User: The target is the bacterial type II secretion system protein E domain-containing protein from Fusobacterium: MKSALRQDPDILLIGEIRDLESLQSALYFAESGHLVFSTLHTGNCVESIHKILSLSPKEKQEEVRQRLSSSLRWMIAQELVKGKENGRIALFELLKNTKAVANMIYSGRELQLPSILESSFSQGMCTKEKSREYWVQKGKLERI

The starting minibinder is: VVVFLFLGSRSALASFDPDDDDLKIKLFDESDSEARRRRRRRAIALAKPLVRADRNGEPPFEAVAKILQ

Folding the sequences together gives this model.
Amino acid sequence: MKSALRQDPDILLIGEIRDLESLQSALYFAESGHLVFSTLHTGNCVESIHKILSLSPKEKQEEVRQRLSSSLRWMIAQELVKGKENGRIALFELLKNTKAVANMIYSGRELQLPSILESSFSQGMCTKEKSREYWVQKGKLERI
Amino acid sequence: VVVFLFLGSRSALASFDPDDDDLKIKLFDESDSEARRRRRRRAIALAKPLVRADRNGEPPFEAVAKILQ
């Protein structure tokens, strides 16, 4: 795996982080100067942080928090819902790893992230509700 | 439900050219399913507006909304 990086790719894709080995590879490559893209089968940003920690033994979780707080750039949690017409609409929350967010991840305060997402649209973040309002305004979803 | 993760250092972001039509991509997952290929293509497409948002403050919301559609 490490020798493949001598080709110097623009993006490294790890299809899914599902275990400690894939988590450690993703963090290692990100810390080694690469842009790494991966996925989780989770429903929101908080759940995703907890899933990442759960892949690690307890004695490594403080280290994983530090590495994640330093290496994360963006997290996008998608949910498909039924649109007005045939088909599905993607609702999403969008998390940018600002200094405030990194501090919350590092210190174990990720349960406060929904408040940050709600208040930080000008910084490029959003809640699923904000994305729902966008699609309602575009006529693709019904107002609730 | 799926969560997309972007990880990297600030130097990796500075090195990434979001306007490059010939991006070099290394895959570590050998799945050949069409659904997984579509997810990967969407993830690559997402990288561009997110890097632009990081580098020069372009609002990412509408680009992300359209790509996920």
């Amino acid at each position: 795996m490490k020798s493949a990086l001598r080709q110097d790719p623009d993006i490294l894709l790890i299809g899914e982080i599902r275990d400690l080995e894939s988590l450690q590879s993703a963090l290692y490559f990100a810390e080694s100067g690469h842009l790494v893209f991966s996925t989780l089968h989770t429903g929101n940003c908080v759940e995703s942080i907890h899933k990442i920690l759960s892949l690690s033994p307890k004695e490594k979780q403080e280290e994983v928090r530090q590495r994640l707080s330093s290496s994360l750039r963006w997290m996008i949690a998608q949910e498909l819902v039924k649109g007005k017409e045939n088909g599905r609409i993607a609702l999403f929350e969008l998390l940018k790893n600002t200094k405030a967010v990194a501090n919350m991840i590092y210190s174990g305060r990720e349960l406060q992230l929904p408040s940050i997402l709600e208040s930080s649209f000008s910084q490029g973040m959003c809640t699923k509700e904000k994305s729902r309002e966008y699609w309602v305004q575009k006529g693709k979803l019904e107002r609730i | 439900v799926v969560v997309f993760l972007f990880l990297g250092s600030r130097s990796a972001l500075a090195s990434f050219d979001p306007d490059d039509d010939d991006l070099k991509i290394k895959l570590f997952d050998e799945s050949d399913s069409e659904a997984r290929r579509r997810r990967r293509r969407r993830a690559i497409a997402l990288a561009k507006p997110l890097v632009r948002a990081d580098r020069n403050g372009e609002p990412p919301f509408e680009a992300v909304a359209k790509i996920l559609q």

All structures and binding outcomes here are computed predictions, not assay measurements.

Binder Leu23 rests against target Asp10, and binder Leu27, in strand 2, against target Leu13. Is L23S+L27Y predicted to be a better binder than the start, our first reference?

Advisor: No, they are predicted to be on par. Ser23 makes no lasting contact, while Tyr27 still meets target Leu13, suggesting that the Asp10 packing is dispensable.

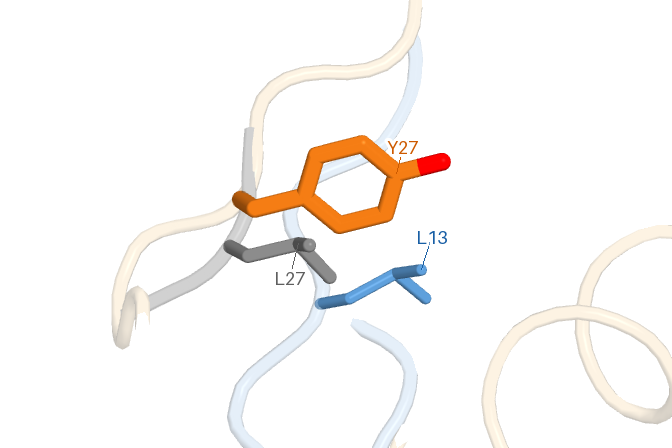
L27Y beside target Leu13, with the old side chain gray, the new one orange and target residues blue. Only one of the repeated predictions is pictured each time, with dashes for its possible hydrogen bonds; the text goes by what most predictions agree on, which may be fewer bonds.

User: Binder Val2 touches target Thr39 and Gln78, and binder Lys26 touches target Pro9 and Leu12. Is V2L+K26E expected to bind less well than the reference?

Advisor: No, comparable binding is expected. Leu2 stops packing against target Gln78, but both strand positions keep their backbone hydrogen bonds, which probably matter more than side-chain size or charge here.

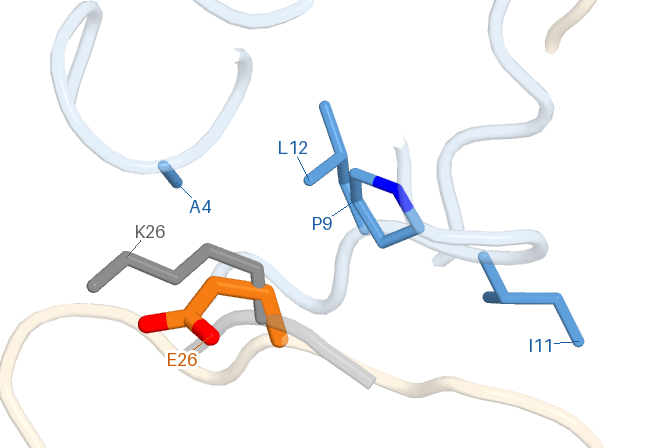
K26E with target Ala4, Pro9, Ile11 and Leu12.

User: The binder's terminal Val1 lies against target Thr42, Gly43 and Glu79. What does V1I do to predicted affinity?

Advisor: Nothing meaningful; predicted affinity holds steady. Ile1 has the same partners, so its extra carbon apparently adds little.

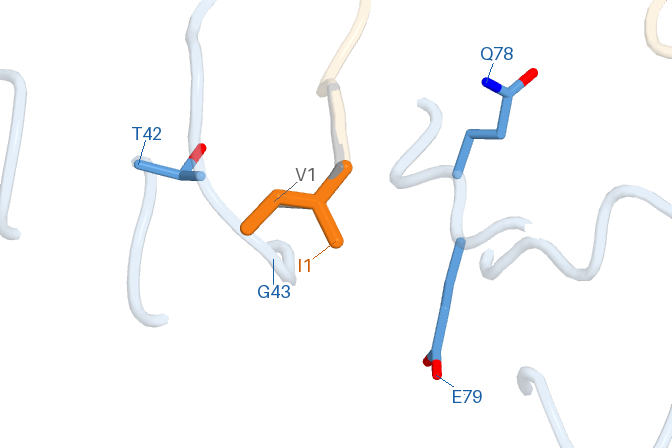
V1I with target Thr42, Gly43, Gln78 and Glu79.

User: In a binder loop, Gly8 hydrogen-bonds to target Ser71 and Arg73. Is the G8M mutant modelled as a better binder?

Advisor: No, it is modelled as level with the reference. Met8 keeps those backbone bonds and reaches target His34 and Leu35. Losing glycine's flexibility may offset the added packing.

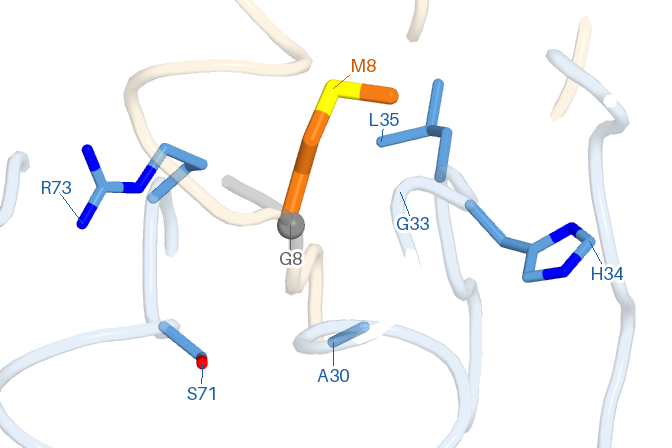
G8M with target His34, Leu35, Ser71 and Arg73.

User: Next along the loop, Ser9 grazes target Ala30, Gly33 and His34. Is S9T expected to bind less well?

Advisor: No, similar binding is expected. Thr9 also just skims the surface, so its methyl group probably has little to grip.

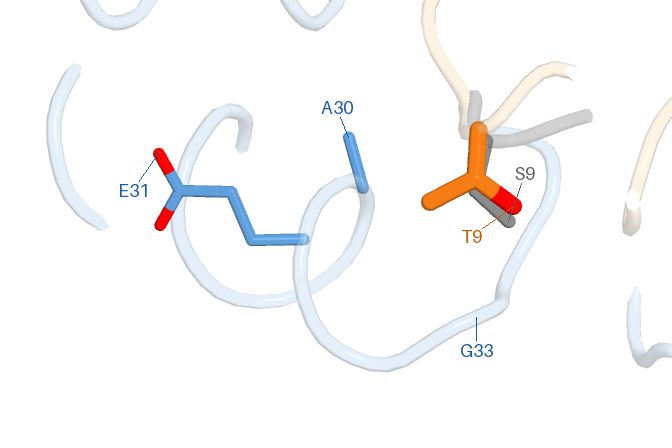
S9T with target Ala30, Glu31 and Gly33.

User: Binder Leu7, in strand 1, contacts target Ala26, Ser71 and Leu72; binder Leu50, in helix 2, contacts target Trp74. How does L7V+L50S affect computed affinity?

Advisor: It lowers predicted affinity sharply. The binder can no longer be placed reliably, so there are no new contacts to interpret, and this pair alone cannot assign blame.

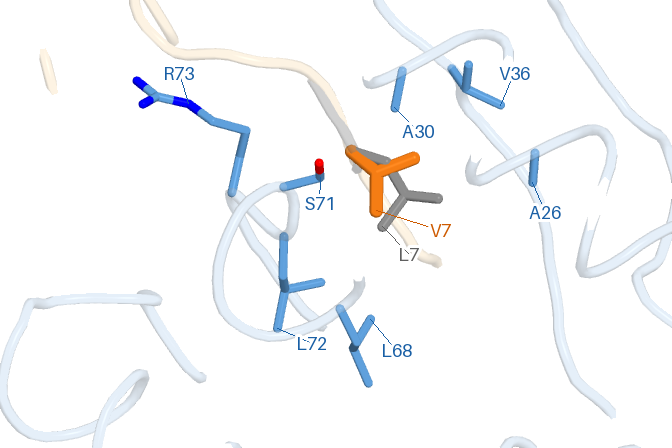
L7V from the double mutant, with target Ala26, Ser71 and Leu72.

User: Is L7V alone, changing that same leucine, predicted to be a better binder than the reference?

Advisor: No, the two are predicted to be about equal. Val7 trades target Ala26 for packing against Ala30 and Val36. That points to L50S, alone or in combination, for the previous loss: serine is probably too small and polar to cover target Trp74.

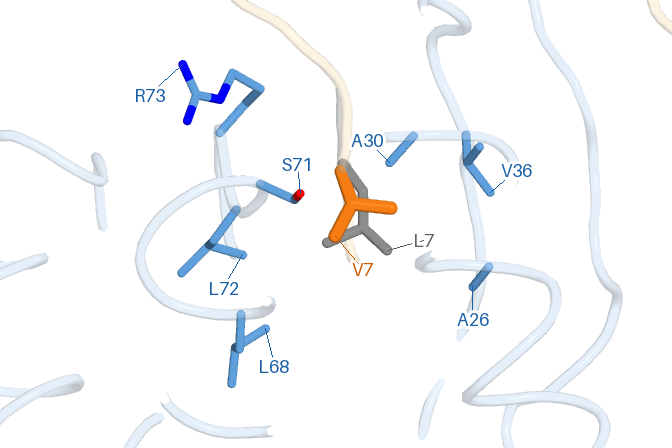
L7V with target Ala26, Ala30, Val36, Ser71 and Leu72.

User: Binder Phe4, in strand 1, touches target Phe37, Thr39, Ile76 and Gln78, while binder Glu30, in a loop, has no stable partner. Would F4R+E30V be expected to bind less well?

Advisor: No, better binding is expected, and this mutant becomes the reference. Arg4 keeps the backbone bond to target Ile76 and hydrogen-bonds to Gln78. Val30 brushes target Leu13 and Gly15, and binder Phe28 gains a backbone bond to that glycine. The new bonds may help, but neither swap can be credited separately.

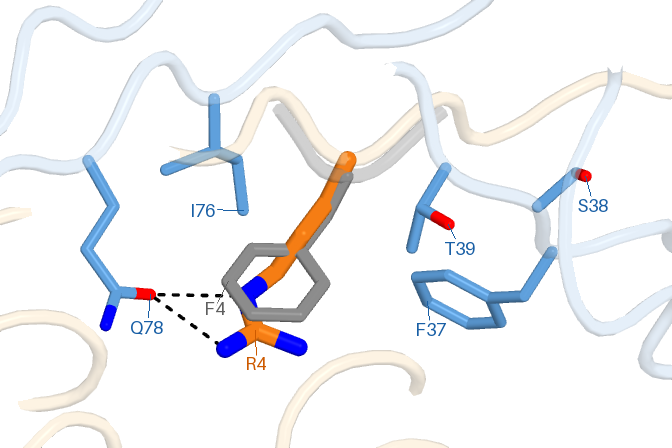
F4R with target Phe37, Thr39, Ile76 and Gln78.

User: The binder's terminal Gln69 now hydrogen-bonds to the backbone of target Arg88 and leans on Ile89 and Trp135. What does Q69W do to predicted affinity?

Advisor: It lowers computed affinity. Trp69 keeps the packing and adds target Lys140, but loses the hydrogen bond, which seems worth more than the extra bulk.

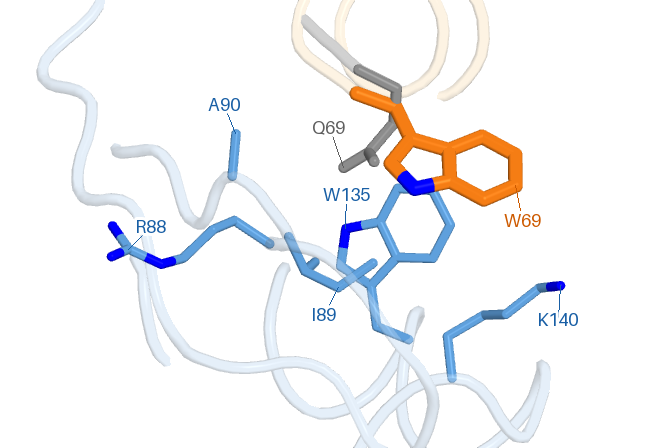
Q69W with target Arg88, Ile89, Trp135 and Lys140.

User: Ala12, in binder helix 1, sits against the target loop of Gly33, His34 and Leu35. Is A12L predicted to make a better binder?

Advisor: No, a poorer one is predicted. Leu12 touches the same residues, but binder Ser9 loses a backbone bond to target Ala30. The larger side chain may push this stretch outward.

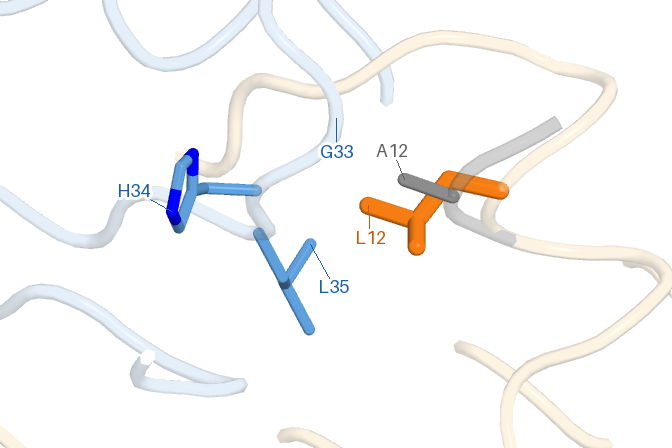
A12L with target Gly33, His34 and Leu35.

User: Binder loop residue Phe16 covers target Asp10, Ile11 and Leu35; Ile25, in binder strand 2, meets target Ile11 and Leu13. Would F16Q+I25M be expected to weaken binding?

Advisor: Yes, it is predicted to bind much more weakly. Gln16 retains only target Leu35, whereas Met25 keeps both partners. Losing the aromatic cover over a hydrophobic patch is a plausible cause, though the swaps are not separated.

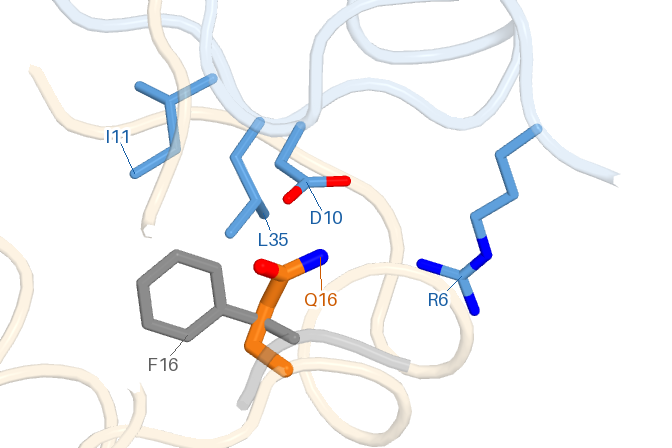
F16Q with target Arg6, Asp10, Ile11 and Leu35.

User: Binder loop residue Asp22 just reaches target Asp10, and Leu46, in binder helix 2, nestles against target Phe37 and Ile76. What does D22P+L46H do to modelled affinity?

Advisor: Predicted affinity falls steeply. Neither new residue holds a steady target contact. Polar histidine may suit that hydrophobic surface poorly, and proline may distort the loop; either or both could be responsible.

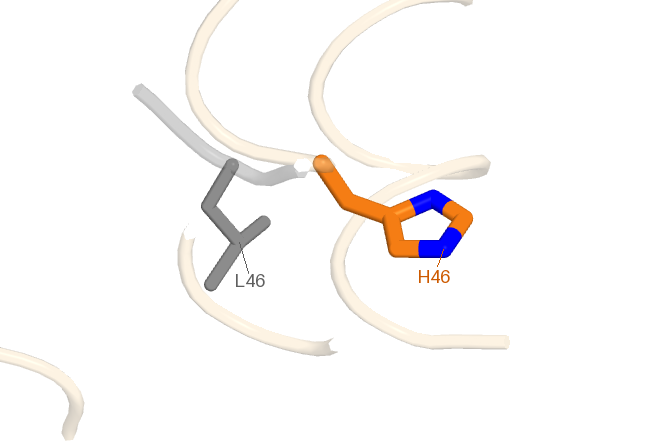
L46H with the old binder laid onto the new pose, and no target residue near enough to draw.

User: Binder Val1 still rests on target Thr42, Gly43 and Glu79. Is V1S computed to be a better binder than the reference?

Advisor: Yes, it is predicted to bind better and becomes the reference. Ser1 only lightly touches the target, from Leu40 to Gly43 and at Gln78 and Glu79. Since isoleucine brought no gain, this edge may prefer something small and polar, though no new bond explains the improvement.

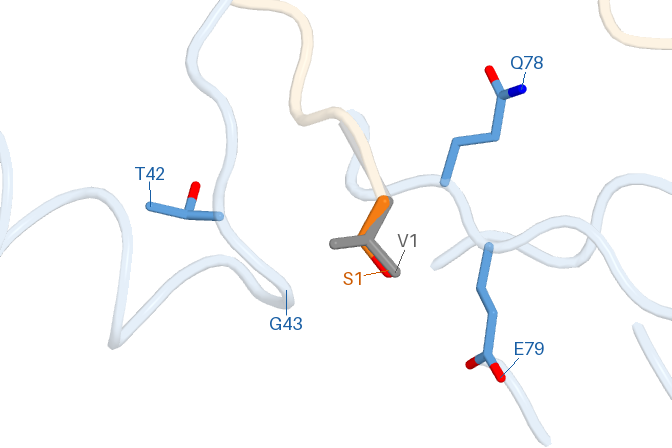
V1S with target Thr42, Gly43, Gln78 and Glu79.

User: Back at binder Ala12, against target Gly33, His34 and Leu35, is A12N expected to bind less well?

Advisor: Yes, it is expected to bind more weakly. Asn12 hydrogen-bonds to the backbones of target Gly33 and His34, but gives up packing against His34 and Leu35. With leucine also unfavorable, the site probably suits a small side chain.

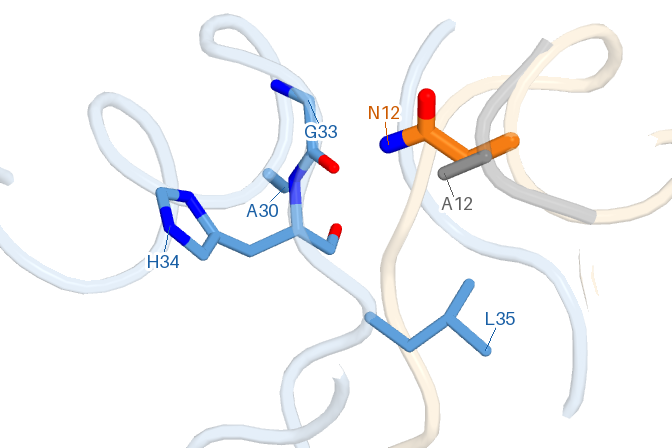
A12N with target Ala30, Gly33, His34 and Leu35.

User: In a binder loop, Asp29 now forms a salt bridge with target Arg18. What does D29N do to computed affinity?

Advisor: It raises predicted affinity, so this mutant becomes the reference. Asn29 loses the bridge and merely skirts target Ile14, Gly15 and Arg18, while binder Phe28 gains packing against target Phe29. The loop may settle more comfortably, but the contacts do not clearly explain the gain.

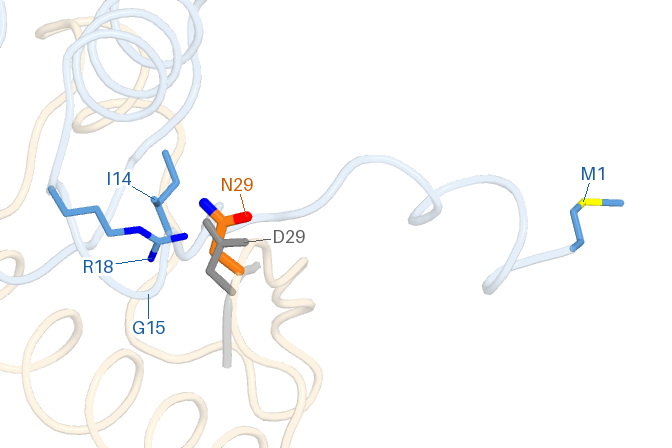
D29N with target Met1, Ile14, Gly15 and Arg18.

User: Val51, in binder helix 2, touches target Trp74. Is the V51I mutant predicted to be a better binder?

Advisor: No, it is computed to be on par, and the reference stays. Ile51 meets the same tryptophan, which valine apparently covers well enough.

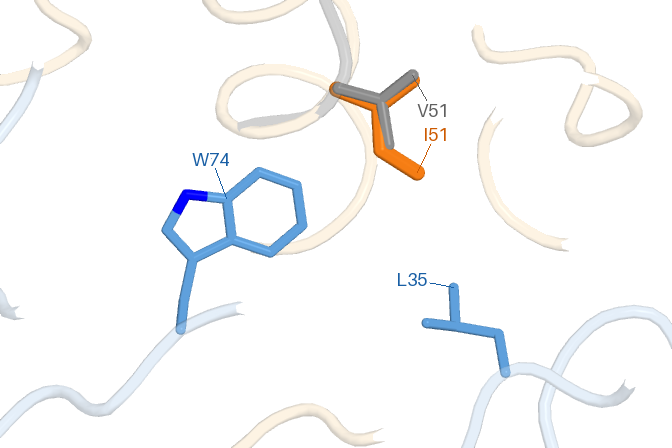
V51I with target Leu35 and Trp74.

User: Which design is best overall?

Advisor: The one carrying V1S+F4R+D29N+E30V, predicted to bind far better than the start, with a confidently modelled interface: SVVRLFLGSRSALASFDPDDDDLKIKLFNVSDSEARRRRRRRAIALAKPLVRADRNGEPPFEAVAKILQ

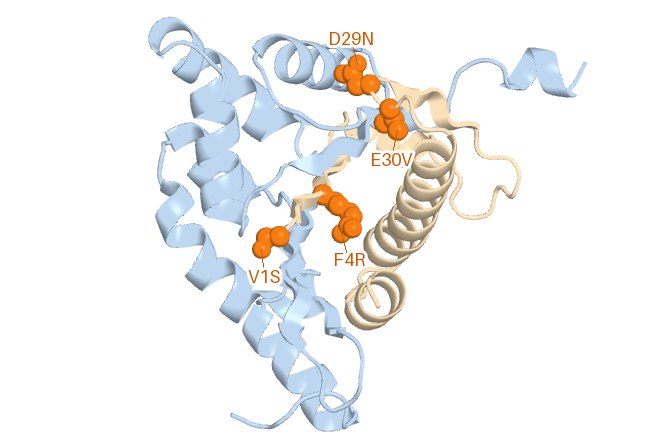
The final complex, with the target pale blue, the binder pale orange and side chains differing from the start as orange spheres.

User: What does this target want from a binder?

Advisor: The predictions favor two binder strands that pair with the target's backbone, around positions 2 to 7 and 24 to 28, backed by hydrophobic side chains. Binder Phe16 covers target Ile11 and Leu35, binder Leu46 covers target Phe37 and Ile76, and binder Leu50 covers target Trp74. Polar swaps at these positions look risky, although each is seen only in a double mutant. Binder helix 3, notably Phe61, also lies against target Phe92 and Tyr134, but no swap tests it.

At the binder's edges, the predictions favor small alanine at 12, serine at 1, neutral asparagine at 29 and hydrogen-bonding glutamine at 69, along with Arg4 and Val30 as a pair. Extra bulk brings no predicted gain at binder positions 1, 8, 9 or 51, and is best avoided at 12 and 69.